Biochemist: The target is a bacterial MaoC-like domain-containing protein, with this sequence: MSLPLGPLFTLEHVPTQAEFELFARVSGDDNPIHVDPDFSARTRFGRTVSHGMLIYSFVWAELRRRFPNAVAKRQTLMFPHPTYAGEPIRITATVDSVAGRLATIAVRVARAADDTPVTDATTVLDLGAA

The starting design is a 76-residue minibinder: MKEELAELFKKSPGYNARIDMEEDYVTLTRFTEDDGEIVPEEVARIDFKSSDKSVFEVLDEYLDEALEELGIDYNQ

Backbone model:
Amino acid sequence: MSLPLGPLFTLEHVPTQAEFELFARVSGDDNPIHVDPDFSARTRFGRTVSHGMLIYSFVWAELRRRFPNAVAKRQTLMFPHPTYAGEPIRITATVDSVAGRLATIAVRVARAADDTPVTDATTVLDLGAA
Amino acid sequence: MKEELAELFKKSPGYNARIDMEEDYVTLTRFTEDDGEIVPEEVARIDFKSSDKSVFEVLDEYLDEALEELGIDYNQ
């Protein structure tokens, strides 16, 4: 079983406030910075910001589609800058290494407009036997 | 475990943070600025048994609900 190193996928998405609200309900993370525009208006950002894990859910959707039998083993997720509703992001995934059935995938999520990083992730998947 | 994960996630504002997920724990680290320096602080930790309960169950639930409620299929 062999997964080539290098580029795996590129995706674009425009997150919406409805996604922030649904993720808050499903996850239980209803921190007002994500869902309360009056609260968020008083922060330095002036508006609601995405959950970091909502952004990662976009990545996970594609990974589970490509590798439906894989088990996620380890993840490191960095969220250097906030993500706003209505502002497009670009998701780029690269296979950094494969050791046996363990694949290490690097994921970069950046604002499409200026390449500002909003998520950097490393995900280790156990790809399984076949 | 979902309630514990929700409490951990609430401590992250969705920026200036790192989440580390291992087989038997998850941690949240926040980064703050102190006199121009970026300072890491671990602000939450959940230790699991070795069962496969994980954040990914929450993500899977979200993806199912996004298709059902919002009509969004992130795979195209």
């Amino acid at each position: 079983m062999s997964l080539p190193l290098g580029p795996l996928f590129t995706l674009e998405h425009v997150p919406t406030q409805a996604e922030f609200e649904l993720f808050a309900r499903v996850s239980g993370d209803d921190n007002p910075i994500h869902v309360d525009p009056d609260f968020s208006a008083r922060t330095r950002f002036g508006r609601t910001v995405s959950h970091g894990m909502l952004i990662y859910s976009f990545v996970w959707a594609e990974l589970r589609r490509r590798f439906p039998n894989a088990v996620a083993k380890r993840q490191t997720l960095m969220f250097p800058h906030p993500t706003y509703a209505g502002e497009p992001i670009r998701i780029t995934a690269t296979v950094d290494s494969v050791a046996g059935r363990l694949a290490t995938i690097a994921v970069r999520v950046a604002r499409a407009a200026d390449d500002t990083p909003v998520t950097d992730a490393t995900t280790v998947l156990d790809l399984g036997a076949a | 475990m979902k309630e514990e994960l929700a409490e951990l996630f609430k401590k992250s504002p969705g920026y200036n943070a790192r989440i580390d997920m291992e087989e038997d724990y998850v941690t949240l680290t926040r980064f703050t600025e102190d006199d121009g320096e970026i300072v890491p602080e671990e602000v939450a930790r959940i230790d699991f048994k070795s069962s496969d309960k994980s954040v990914f169950e929450v993500l899977d639930e979200y993806l199912d609900e996004a298709l059902e409620e919002l009509g969004i299929d992130y795979n195209q």

Where does it sit?

Structural biologist: The binder's first strand pairs with the target strand running from Q75 to F79. Its second helix lies across a helical surface that includes target F23, W60 and R64, while its first helix meets the target loop around D29. The structures and outcomes here are all predictions, with no affinity measurements behind them.

Biochemist: What happens with K2L and K49P in the binder?

Structural biologist: Predicted stability is about the same, so the start remains the working design. Leucine at position 2 rests against target S27 just as lysine does, suggesting that the charge matters little there. Loop position 49 has no lasting contact with the target as either residue.

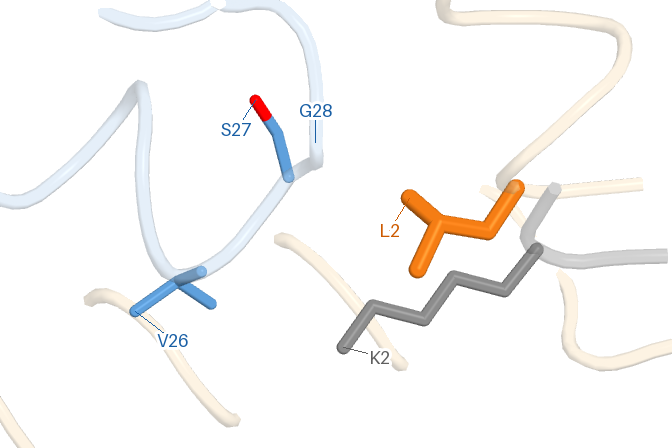
K2L near target V26, S27 and G28, with the old side chain gray, the new one orange and target residues blue. Here and below, any dashes link polar atoms that lie close in one sampled model; the discussion ignores those that don't recur across predictions.

Biochemist: And K10R, in the first helix?

Structural biologist: It is predicted to neither stabilize nor destabilize the complex, and is not kept. Arginine preserves the salt bridge to target D30 and trades a backbone hydrogen bond with target N31 for a bond to the backbone of G28, apparently an even exchange.

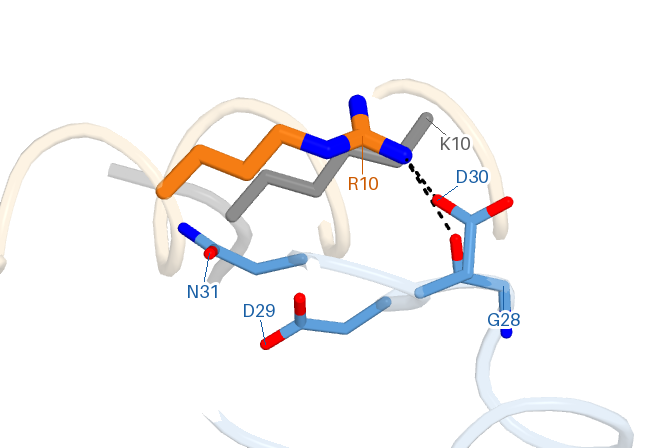
K10R beside target G28, D29, D30 and N31.

Biochemist: How about F56Y with N75F?

Structural biologist: This variant is predicted to stabilize the complex and becomes the working design. Binder residue 56 leaves target Y56 and W60 to lie along A72 through Q75, hydrogen bonding to the backbone of R74 and Q75. Binder residue 75 loses its contacts with target A61 and R65. The whole binder also shifts, bringing its L63 onto target W60 and its A66 onto target F23, so I cannot credit either substitution alone.

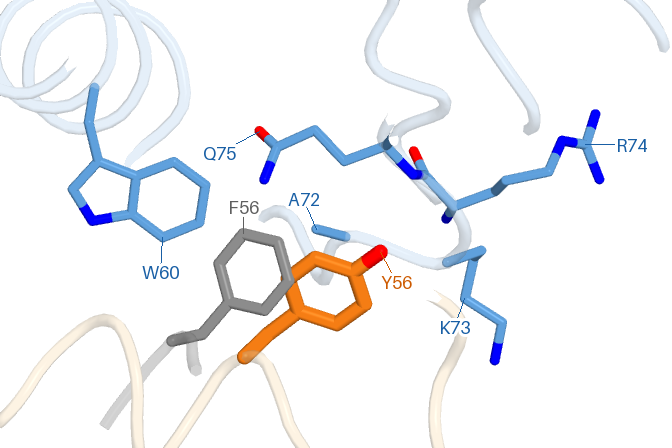
F56Y near target W60 and A72 through Q75, with the old binder laid onto the new pose.

Biochemist: What about F9Y, R18M and Y62R together?

Structural biologist: They are predicted to destabilize the complex severely, and are dropped. In the working design, binder F9 touches target M53, binder R18 lies on target T76 and M78, and binder Y62 meets target F23 and S27. The variant cannot be placed reliably, so its contacts are unknown. A charge beside target F23 could be costly, but any of the three might be responsible.

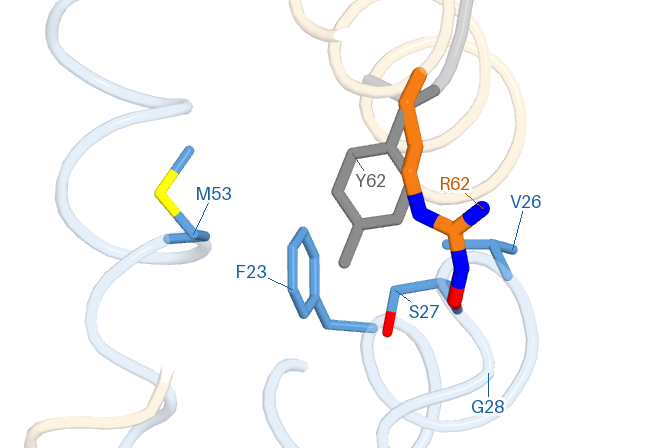
Y62R with target F23, V26, S27, G28 and M53.

Biochemist: What does A17S do on its own?

Structural biologist: It is predicted to stabilize the complex, so serine is carried forward. Both residues pair with target F79 through the backbone. Serine adds a hydroxyl to the binder's first strand while staying small, but the contacts do not explain the gain.

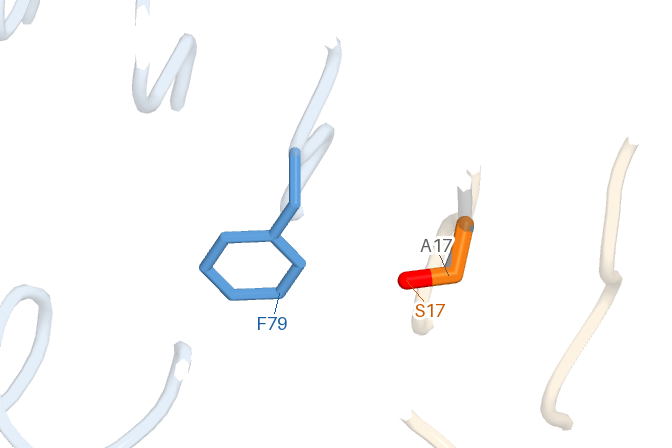
A17S opposite target F79.

Biochemist: And S17R combined with L59K?

Structural biologist: Strong destabilization is predicted, and the working design stands. Arginine retains the backbone bond to target F79, but lysine at 59, in the second helix, gives up leucine's packing against target W60. Binder Y56 also loses hold of target Q75. Replacing a hydrophobic contact with a charge is a plausible cause, though the bulk of arginine may contribute.

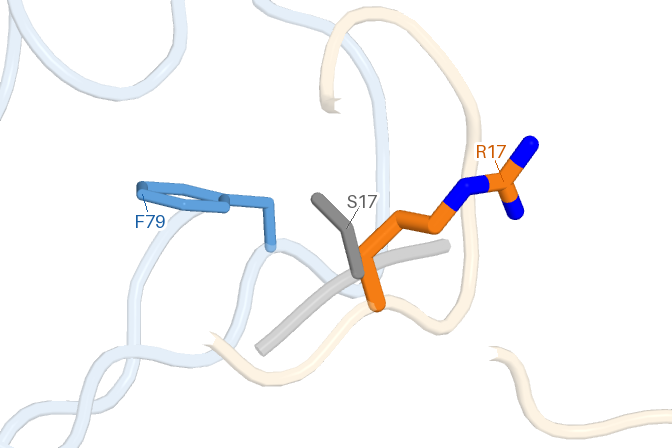
S17R opposite target F79.

Biochemist: How do E22G, S50V and Y56L fare?

Structural biologist: They are predicted to destabilize the complex and are left behind. Binder E22 lies against target R74, which glycine only grazes, and glycine generally favors strands poorly. Leucine at 56 still reaches target A72, K73 and Q75, but lacks tyrosine's hydrogen bonds and its contacts with target W60 and R74. Binder position 50 stays off the interface. The individual effects cannot be separated.

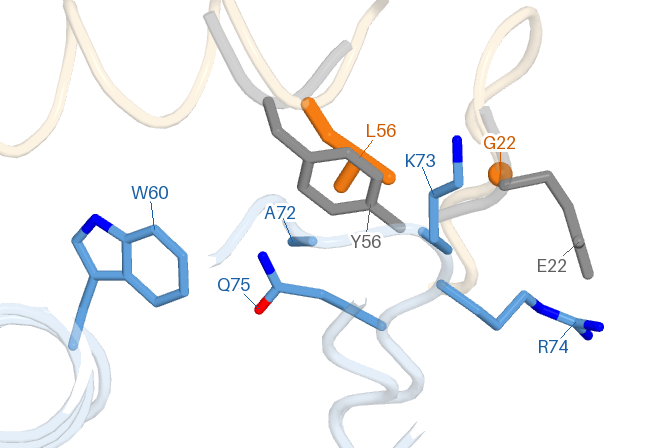
Y56L and E22G near target W60 and A72 through Q75.

Biochemist: What if Y56L comes with S17A and P40S?

Structural biologist: That is also predicted to destabilize the complex, and is not adopted. The binder shifts, leaving its L56 touching only target W60. Its residue 17 loses the backbone bond to target F79, and its Y15 comes away from target F45, H81 and P82. Position 40 makes no persistent contact either way. Y56L is a shared suspect, but this variant also undoes the favorable serine.

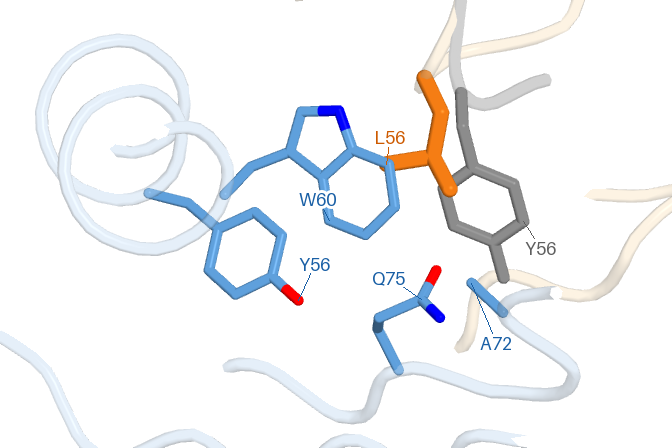
Y56L near target Y56, W60, A72 and Q75, with the old binder superimposed on the new pose.

Biochemist: What about Y15I, E23D and Y74E, all in binder loops?

Structural biologist: The prediction is a destabilized complex, so none is kept. Isoleucine at 15 retains target H81 and P82 but exchanges F45 and V49 for R44 and P80. Aspartate at 23 preserves the salt bridge to target K73. Binder Y74 rests on target A61 and R64, whereas glutamate merely brushes R65. Lost aromatic packing at either position could account for the result.

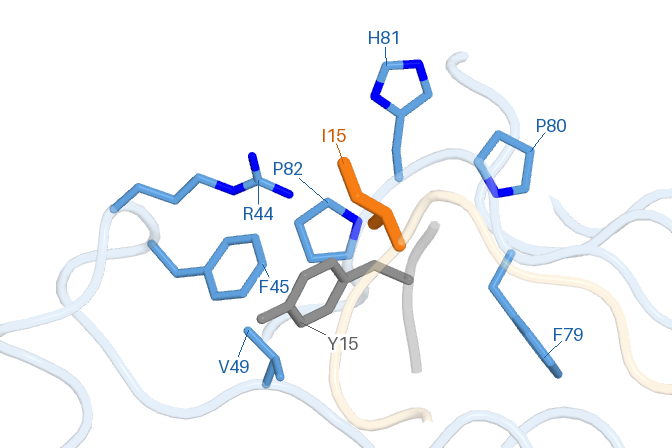
Y15I among target R44, F45, V49 and F79 through P82.

Biochemist: And K10T?

Structural biologist: No real change in stability is predicted, and lysine stays. In the working design's present pose, binder K10 simply leans on target D29, which threonine manages without a positive charge.

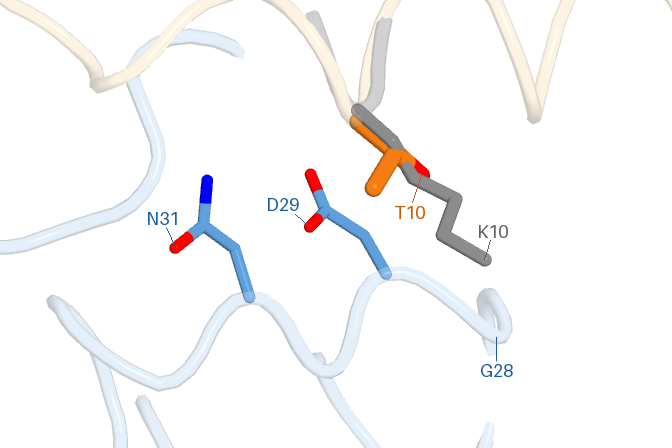
K10T beside target G28, D29 and N31.

Biochemist: What happens with Y56F alone?

Structural biologist: It is predicted to stabilize the complex and joins the working design. Phenylalanine stays along target A72 through Q75, without tyrosine's hydrogen bonds or its contact with target W60, and binder M21 gains a contact with target L77. Perhaps those bonds do not repay the cost of taking a hydroxyl out of water. This also hints that the earlier gain owes more to N75F than to F56Y, although the background now differs.

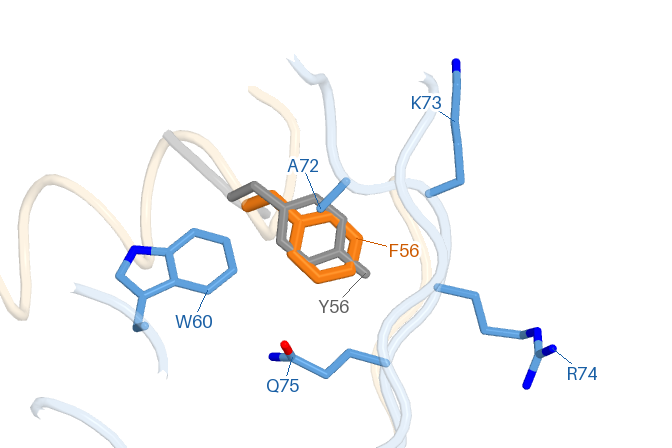
Y56F near target W60 and A72 through Q75.

Biochemist: How about L63H, farther along that helix?

Structural biologist: Histidine is predicted to destabilize the complex, so leucine remains. Binder L63 nestles against target F23, S57 and W60. Histidine adds a hydrogen bond to S57 and touches target Y56, but leaves F23, while binder L59 loses target W60. I infer that this patch prefers hydrophobic packing to an extra polar bond.

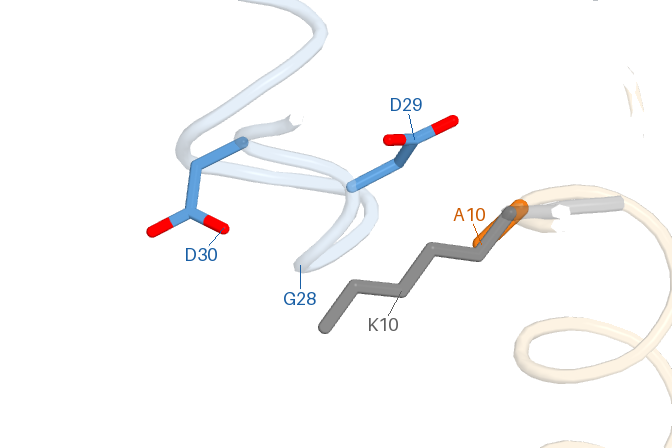
K10A beside target G28, D29 and D30.

Biochemist: And I19Y?Structural biologist: First, K10A, which comes just before L63H and is compared with the same working design. Its predicted stability is unchanged, and it is not kept. Even alanine maintains the contact with target D29, so binder position 10 appears tolerant, in contrast to position 63 and its response to histidine.

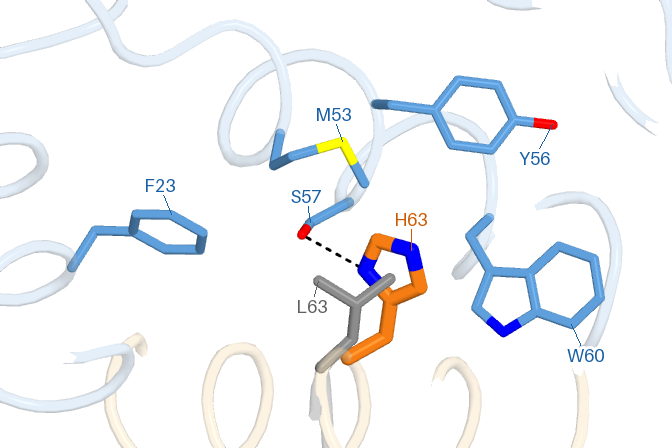
L63H among target F23, M53, Y56, S57 and W60.

Biochemist: Then what does I19Y do?

Structural biologist: It is predicted to destabilize the complex greatly, and isoleucine stays. Tyrosine keeps the backbone bond to target L77 and the packing against L77 and F79, and also reaches target M53. However, binder E23 loses its packing against target K73, and binder F56 comes off K73 and R74. The larger side chain probably fits poorly here and disturbs contacts farther along the strand.

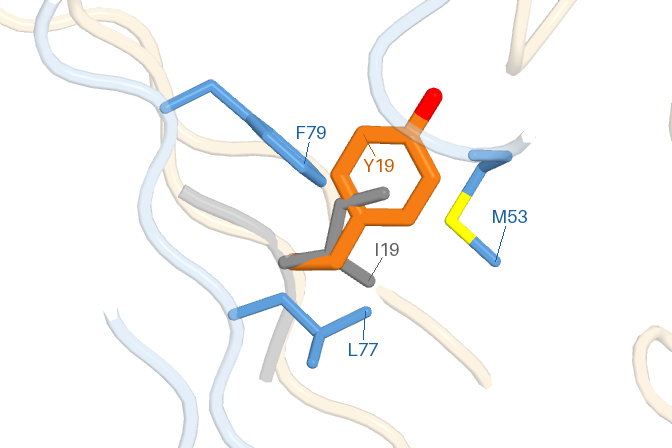
I19Y beside target M53, L77 and F79.

Biochemist: What about the charge reversal D60R?

Structural biologist: The complex is predicted to be about as stable as before, and aspartate is retained. Binder D60 hydrogen bonds to target W60 and forms a salt bridge with target R64. Arginine instead lies against W60, with its positive charge near R64. That packing, and a new hydrogen bond from binder D64 to W60, may offset the loss.

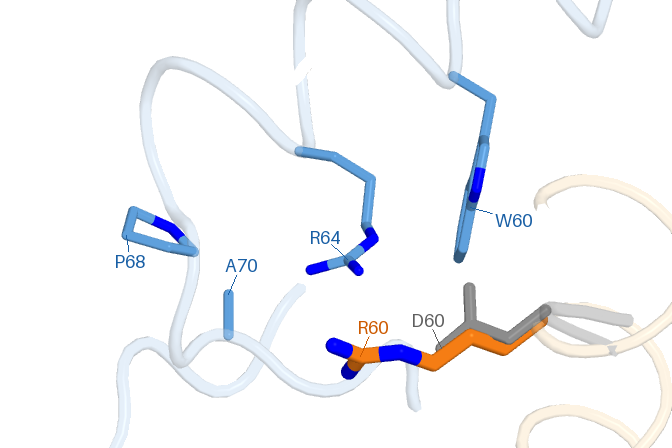
D60R near target W60, R64, P68 and A70.

Biochemist: And P13I?

Structural biologist: It is predicted to be roughly neutral and is not carried forward. Either residue in this binder loop only skims the target around H34 and S50, so there seems to be little to gain or lose.

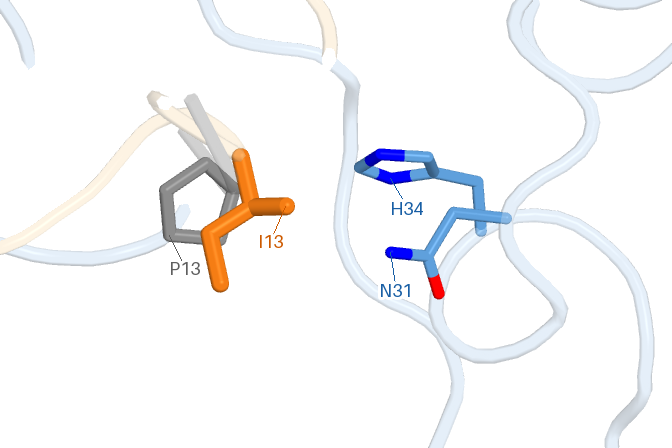
P13I near target N31 and H34.

Biochemist: How do F56I, D60E and Y62Q behave together?

Structural biologist: They are predicted to destabilize the complex sharply and are discarded. Isoleucine at 56 no longer reaches target Q75. Glutamate at 60 loses the salt bridge to target R64 and bonds to the backbone of A72. Glutamine at 62 hydrogen bonds to the backbone of target S27 but abandons F23. Removing two aromatic rings from the second helix may be the main cost, though neither is tested alone.

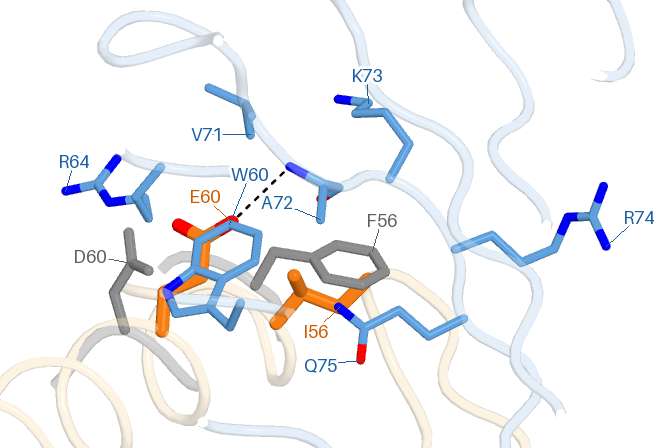
F56I and D60E near target W60, R64 and V71 through Q75.

Biochemist: What about K2I, N16A and E68K?

Structural biologist: This variant is predicted to stabilize the complex, and all three are kept. Alanine at 16 makes the same backbone bond to target F79 as asparagine, while binder positions 2 and 68 have no sustained target contact before or after. The contacts do not explain the improvement or single out a substitution.

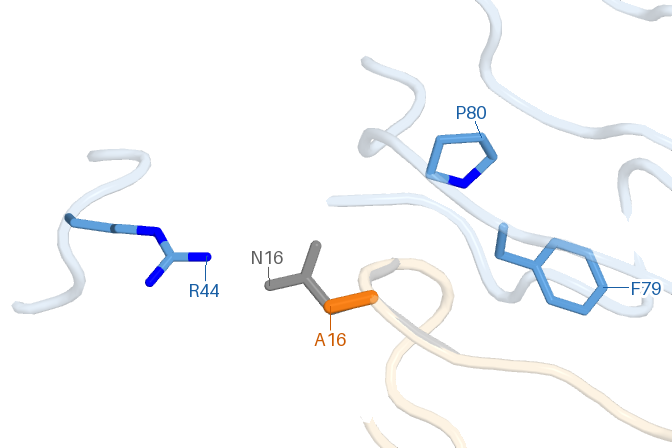
N16A near target R44, F79 and P80.

Biochemist: Which design comes out best overall?

Structural biologist: That one, which is predicted to form a far more stable complex than the start, with a confidently modelled interface. It carries K2I, N16A, A17S, E68K and N75F: MIEELAELFKKSPGYASRIDMEEDYVTLTRFTEDDGEIVPEEVARIDFKSSDKSVFEVLDEYLDEALKELGIDYFQ

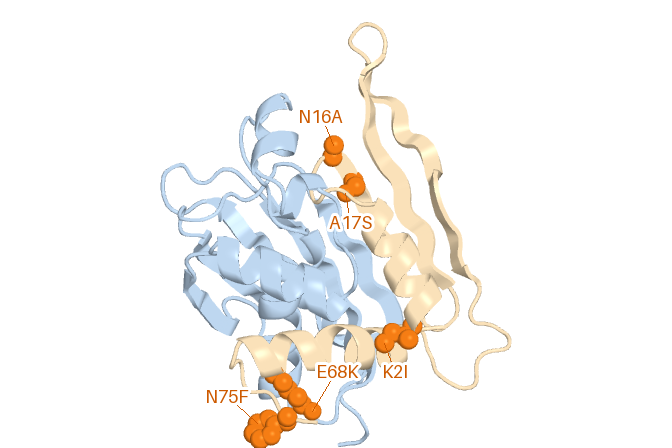
The final complex, with the target pale blue, the binder pale orange and side chains that differ from the start as orange spheres.

Biochemist: So what does this target want from a binder?

Structural biologist: The predictions favor a strand that pairs with target Q75, L77 and F79, with serine over alanine at binder position 17 and isoleucine over bulky tyrosine at 19. Beside it, they favor a hydrophobic helix face, with phenylalanine over tyrosine at 56, along target A72 through Q75, and leucine over histidine at 63, against target F23 and W60. Combined substitutions suggest, less firmly, keeping binder L59, E22 and the aromatic rings at 15, 62 and 74.

Binder positions 10 and 13 look permissive, and the salt bridge from 60 appears replaceable. What the predictions disfavor is crowding the paired strand or trading hydrophobic packing for polar or charged groups, even when a new hydrogen bond results.